The target, an EfeO-type cupredoxin-like domain-containing protein from Actinomycetota: MIPSEDTVEKGKVTFNVSNKGPEDDHELVVIKTDLSPVDLPTNPNGSVNEEGQGIEAIGEIAEFPPGEERTQAFDLESGSYVLICNVYDEAEKESHYQEGMRVSLTVE

The starting design, an 82-residue minibinder: RLHFSRRYLMRVRGYNVYLERRDGVFILRIVREDDPSDVIVIYYSFYGMANYAYSSEEKAEIAEAALDLYEPVLEELARRLR

Modelled complex:
């Protein structure tokens, strides 16, 4: 049976992240959790509370501007993960996580 | 229950590339012809972030080749949807 979600082998997992713009900075936060991507604990502004219950923030690729690309590796144990952009746009009062910048990864 | 609206796009270096759409993102799903469990997934957010994870450089090269070919199409589709 082929899984419907993204799956990689445990150990050194490398992430490539590109910001295609047009305007916002983005980041990638690597969160180990069994929670659904839509159910992560949030701060009052709607961003994820990275110290919240039921999750473990493993690390991140720090925010970077449009037109740039980042590559970074993490040593990951087997388990379920959610990758998010946790930037909050103060001008628009918008959480990128709430806008749908959340995806799953399975590590085996 | 999710329904995959999976559209075949092309073949790249022994992998088949499919386009899927989920809430807020496009997915390029890149499946090895001789091992369908060997999959590379590229997420392309409607709001401008593309990402993929890999554990070998060979898979990174395949992912980059697929993304380079389809990025202009994905950008145009995202523009229409946001």

The site lay along a target strand running from Thr14 toward Lys20, which paired through its backbone with the binder's fifth strand, Gly48 to Tyr54. Alongside were the target's hydrophobic Phe15, Val17, Met101, Val103 and Leu105, with acidic Asp6 and Glu69 at the margins. All structures and binding effects described here were computed and, however plausible, remain predictions. Each mutant of the binder was compared with the incumbent, the best design up to that point.

The mutation p.Gly48Glu, at the start of the fifth strand, was predicted to diminish binding greatly. Gly48 had made a backbone hydrogen bond with the target's Lys20. Glutamate kept it, bonded to the backbone of Gly21 as well, and lay against both residues. These added contacts did not explain the loss, though the turn into the strand may need glycine's conformational freedom.

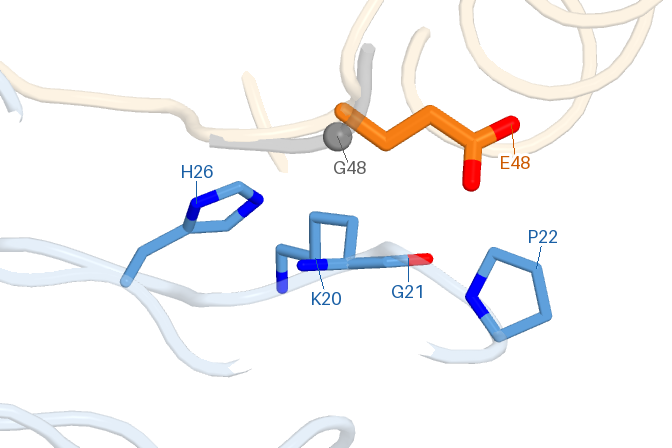
Binder p.Gly48Glu beside the target's Lys20, Gly21, Pro22 and His26, with the old side chain gray, the new one orange and target residues blue. Each close-up shows one of several predicted models, with close polar atoms joined by dashes; the text follows the consensus of the predictions, so the two can differ.

Combining p.Val25Ala in the third strand with p.Arg82Ala at the C-terminus gave a large predicted loss. Val25 had only grazed the target's Gly100 and Val103, and Arg82 its Pro22; neither alanine made lasting contact. Elsewhere, binder Tyr43 left target Asp6, and binder Met49 left target Cys85. The longer side chains may have supported the surrounding structure, but their roles could not be separated.

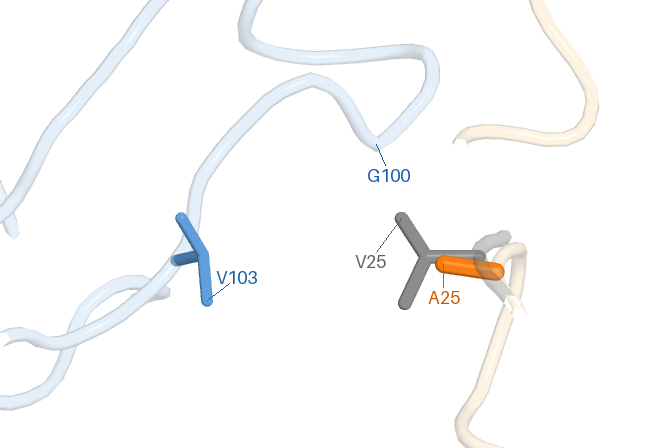
Binder p.Val25Ala with the target's Gly100 and Val103.

With p.Glu64Arg, in the binder's helix, the modelled interaction got stronger. Glu64 had placed a negative charge near the target's Glu69, and arginine formed a salt bridge with that residue. Turning a repulsion into an attraction was the likely source of the gain. This mutant became the incumbent.

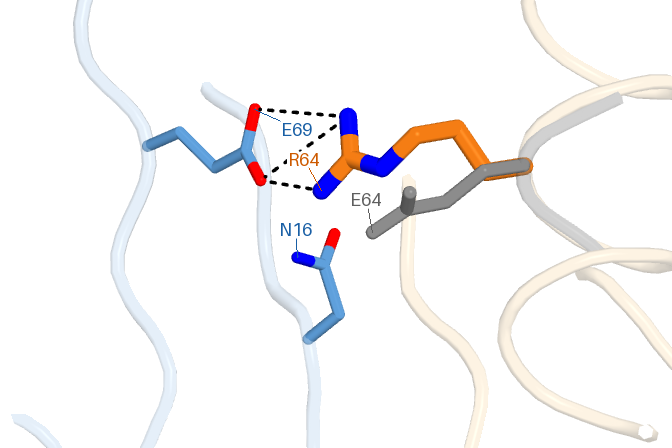
Binder p.Glu64Arg with the target's Asn16 and Glu69.

In the fourth strand, p.Tyr43Ile was predicted to be very harmful. Tyrosine had rested against the target's Asp6 and Val103 while hydrogen-bonding to the backbone of Ser104. Isoleucine is shorter and has no hydroxyl, so it presumably could not supply that combination. The mutant could not be placed reliably on the target, leaving its contacts unknown.

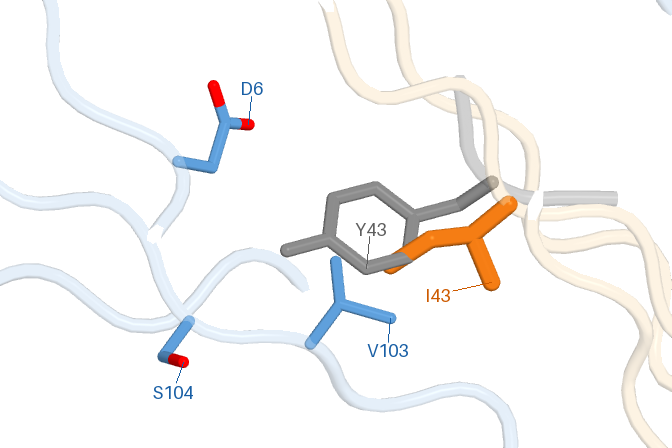
Binder p.Tyr43Ile, superimposed on the earlier design's pose, with the target's Asp6, Val103 and Ser104.

The neighbouring fifth-strand mutations p.Ala50Pro and p.Asn51Phe together made the modelled interaction much weaker. Proline retained alanine's backbone bond with the target's Ser18 and pressed against Ser18 and Lys20. Phenylalanine extended asparagine's contact with target Val17 to Leu28, Leu83 and Val103, but binder Ala53 parted from target Leu105. Proline, with its constrained backbone and missing amide hydrogen, often suits strands poorly, although this mutant alone could not assign the loss to it.

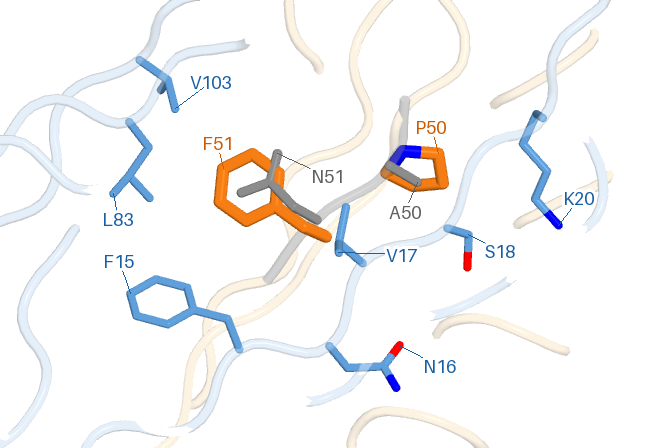
Binder p.Ala50Pro and p.Asn51Phe with target residues including Val17, Ser18, Lys20, Leu83 and Val103.

A single mutation in that strand, p.Ala50Val, was predicted to be harmless but no help. The backbone bond with the target's Ser18 persisted, and valine reached target Lys20 while binder Tyr44 let go of it. Valine fits strands well, and here it seemed merely to trade one contact for another. The incumbent was retained.

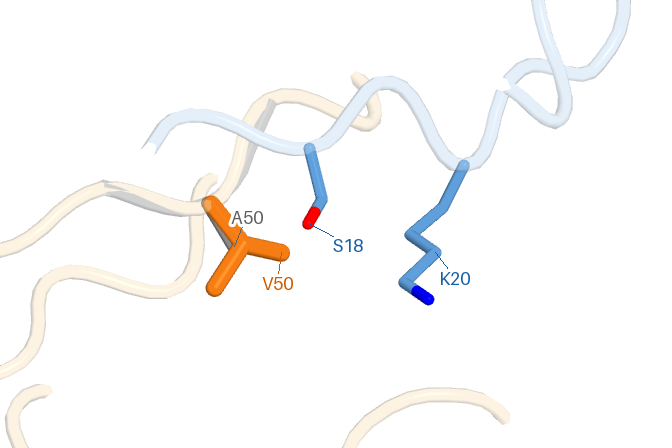
Binder p.Ala50Val with the target's Ser18 and Lys20.

Just beyond the fifth strand, p.Ser55Thr was predicted to boost binding. Serine had made only glancing contact with the target's Glu9 and Lys12, whereas threonine hydrogen-bonded to Glu9 and nestled against Val13. Its extra methyl group probably supplied the nonpolar contact and steadied the hydroxyl. The mutation joined Arg64 in the incumbent.

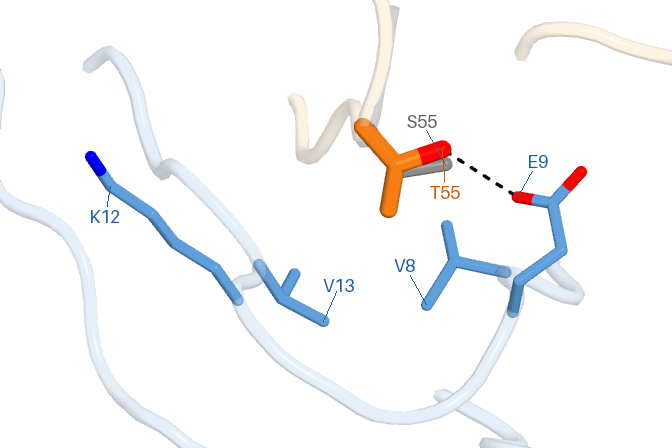
Binder p.Ser55Thr with the target's Val8, Glu9, Lys12 and Val13.

A large predicted loss followed p.Ala53Arg in the fifth strand. Alanine had sat against the target's Phe15 and Leu105. Arginine kept these partners, added Val13 and Leu83, and formed a salt bridge with Asp6. Forcing a long, charged side chain among hydrophobic residues probably cost more than the salt bridge could repay.

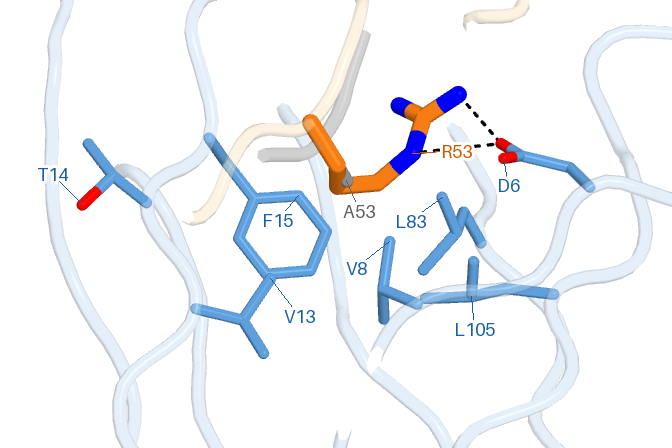
Binder p.Ala53Arg with target residues including Asp6, Val13, Phe15, Leu83 and Leu105.

On its own, p.Asn51Phe left predicted binding about the same, and it was not carried forward. The ring again reached past the target's Val17 to Leu28, Leu83 and Val103, but binder Ala53 lost target Leu105 and binder Tyr43 lost target Asp6. Filling this hydrophobic space may have displaced neighbours enough to cancel the benefit. The result also implicated proline, alone or in combination, in the earlier double mutant's loss, although the incumbent had since acquired Thr55.

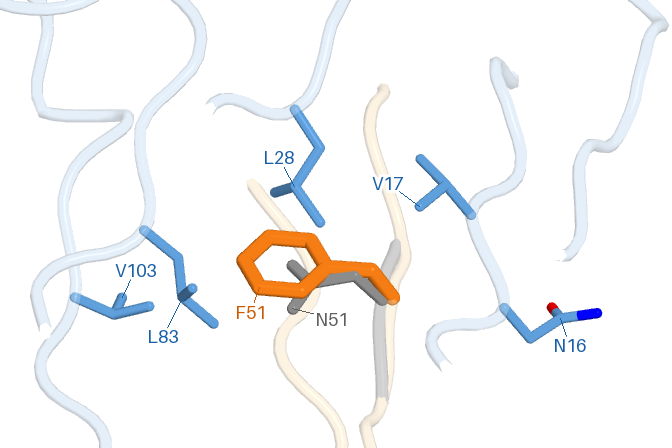
Binder p.Asn51Phe with the target's Asn16, Val17, Leu28, Leu83 and Val103.

At the next strand position, p.Tyr52His brought neither a predicted gain nor a loss. Histidine preserved the backbone bond with the target's Asn16 but gave up tyrosine's packing against it, suggesting that the backbone mattered more than the ring. Farther away, the target's Glu5 acquired a salt bridge with binder Arg22, a contact with binder Ile27 and a like-charged neighbour in binder Glu20. The incumbent kept its tyrosine.

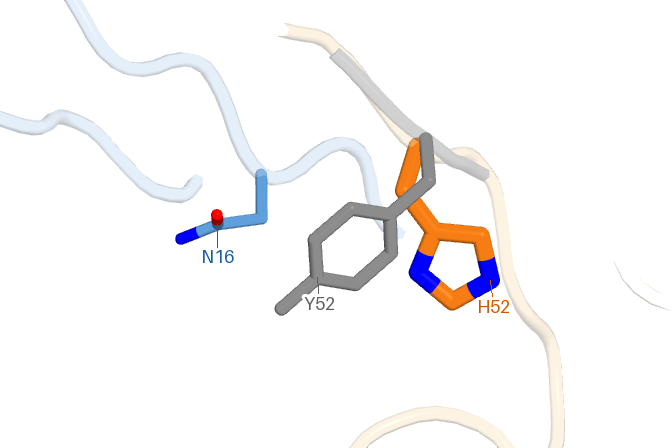
Binder p.Tyr52His with the target's Asn16.

Back in the fourth strand, p.Tyr43Glu was predicted to diminish binding. Glutamate still touched the target's Val103 but lacked tyrosine's contact with Asp6 and its hydrogen bond to Ser104; binder Ala53 also lost target Leu105. A carboxylate cannot ordinarily donate a hydrogen bond and is a poor neighbour for aspartate. Taken with the isoleucine mutant, this suggested that the position needed the reach of a ring together with a hydroxyl.

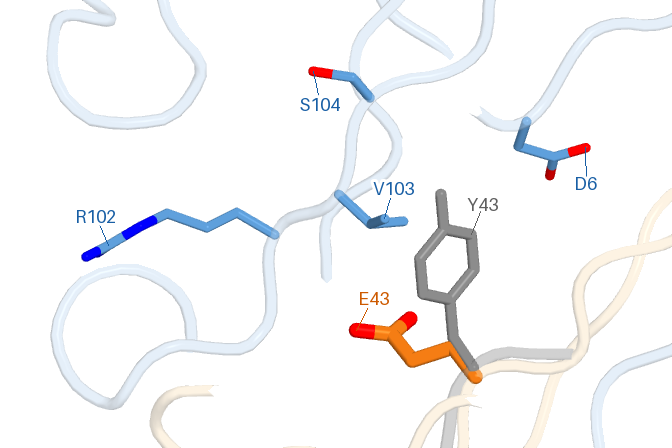
Binder p.Tyr43Glu with the target's Asp6, Arg102, Val103 and Ser104.

The helix mutation p.Glu71Arg left the modelled interaction essentially unchanged and was set aside. Glu71 had formed a salt bridge with the target's Lys20. Arginine still lay against that lysine, now with like charge, and hydrogen-bonded to target Ser18. The new bond may have compensated, or the original salt bridge may have contributed little.

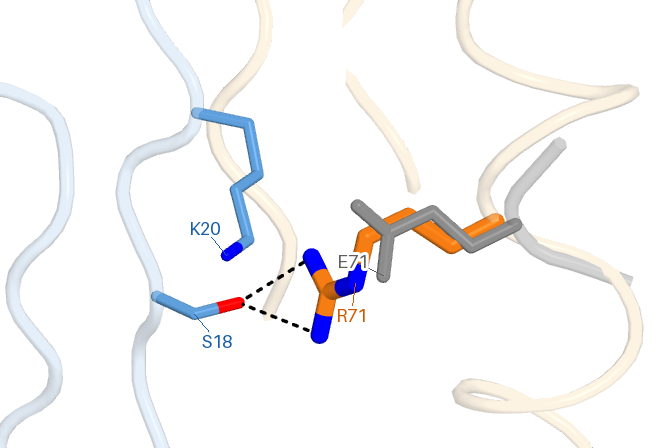
Binder p.Glu71Arg with the target's Ser18 and Lys20.

In the first strand, p.Arg6Lys and p.Val12Leu were jointly predicted to be helpful, and both entered the incumbent. Arg6 had leaned on the target's Pro3, while lysine held no persistent contact; neither residue at position 12 engaged the target. The target's Glu5 gained a salt bridge with binder Arg22 and contact with binder Ile27, while coming close to binder Glu20. The same arrangement had appeared with p.Tyr52His without benefit, so the contacts left the gain unexplained, and neither mutation could be credited separately.

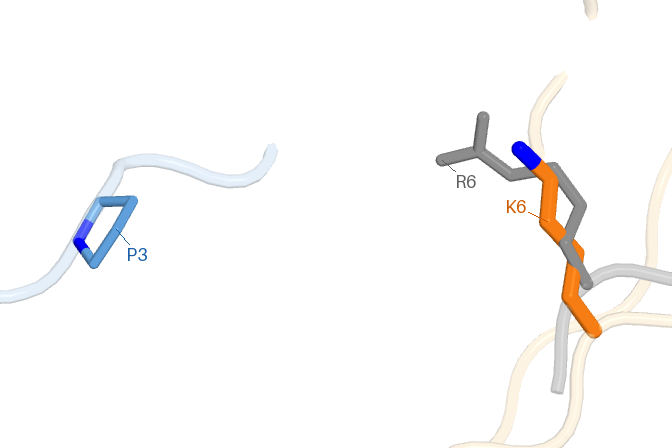
Binder p.Arg6Lys with the target's Pro3.

With p.Arg29Ile, in the third strand, the modelled interaction got weaker. Arg29, which had bonded to the target's Ser4 in the starting design, now held Glu5 through a salt bridge and a hydrogen bond to its backbone. Isoleucine could make neither and touched target Ile2 instead. Binder Ile27 and Tyr43 also lost Glu5, and new contacts from binder Lys6 to target Ile2 and Ser4 evidently did not compensate. Arginine appeared to anchor this acidic stretch near the target's N-terminus.

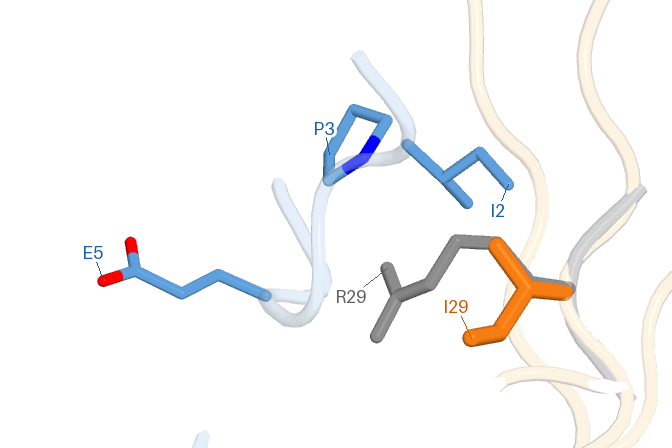
Binder p.Arg29Ile with the target's Ile2, Pro3 and Glu5.

Placing p.Met49Phe and p.Ala50Tyr together in the fifth strand was predicted to diminish binding sharply. Methionine had fitted among the target's Val17, His26, Cys85 and Met101. Phenylalanine lost Cys85 and spread toward target Ser18, Asn19 and Phe64. Tyrosine kept the backbone bond with Ser18 and lay across Ser18 and Lys20, while binder Ile27 and Tyr43 lost target Glu5. The rigid rings may have crowded a region suited to flexible methionine and small alanine, but either could have been responsible.

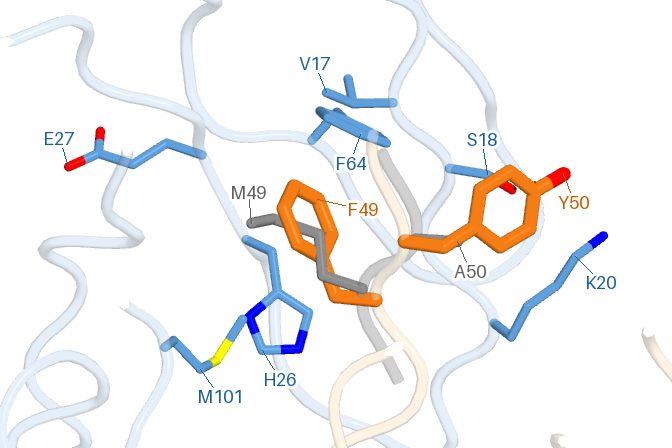
Binder p.Met49Phe and p.Ala50Tyr with target residues including Val17, Ser18, Lys20, His26, Phe64 and Met101.

In the helix, p.Arg64Phe was predicted to be harmful. The salt bridge with the target's Glu69 disappeared, and phenylalanine found no stable partner. Binder Arg22 and Ile27 also lost target Glu5. Since arginine outperformed both an acidic and a neutral residue here, its positive charge probably helped in its own right, beyond relieving repulsion.

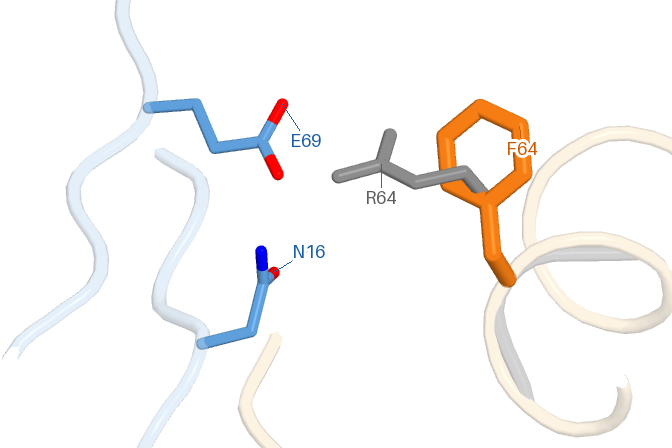
Binder p.Arg64Phe with the target's Asn16 and Glu69.

The best design overall carried p.Arg6Lys, p.Val12Leu, p.Ser55Thr and p.Glu64Arg. It had a confidently modelled interface and a large predicted gain in binding over the starting design.

Its sequence: RLHFSKRYLMRLRGYNVYLERRDGVFILRIVREDDPSDVIVIYYSFYGMANYAYTSEEKAEIARAALDLYEPVLEELARRLR

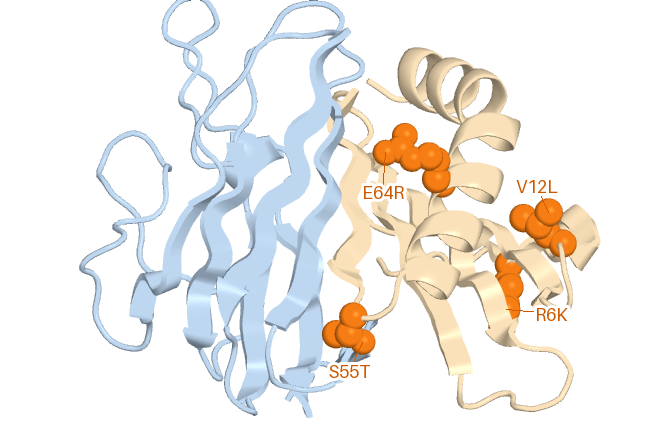
The final complex, with the target pale blue, the binder pale orange and the side chains that differ from the start as orange spheres.

For this target, the predictions favored a binder strand paired with the backbone of the target's Thr14, Asn16, Ser18 and Lys20. Along that strand they favored glycine at position 48 and small, nonpolar alanine at 53, against target Phe15 and Leu105. Flexible Met49, among target Val17, His26, Cys85 and Met101, was worth retaining, although it was never changed alone. Valine at binder position 50, phenylalanine at 51 and histidine at 52 were each tolerated without benefit.

Around the strand, the predictions favored binder Tyr43 to cover target Val103 and bond to Ser104, and binder Thr55 to meet both Glu9 and Val13. Arginines at binder positions 29 and 64 suited the target's Glu5 and Glu69, whereas position 71 accepted either charge. The choices to avoid were glutamate at 48, arginine at 53, isoleucine or glutamate at 43, and loss of the arginine at 29 or 64. Proline at 50, paired aromatics at 49 and 50, and trimming both Val25 and Arg82 were also disfavored, on evidence from double mutants. Extra contacts alone were a poor guide: the modelled interface rewarded side chains whose size and charge matched their surroundings.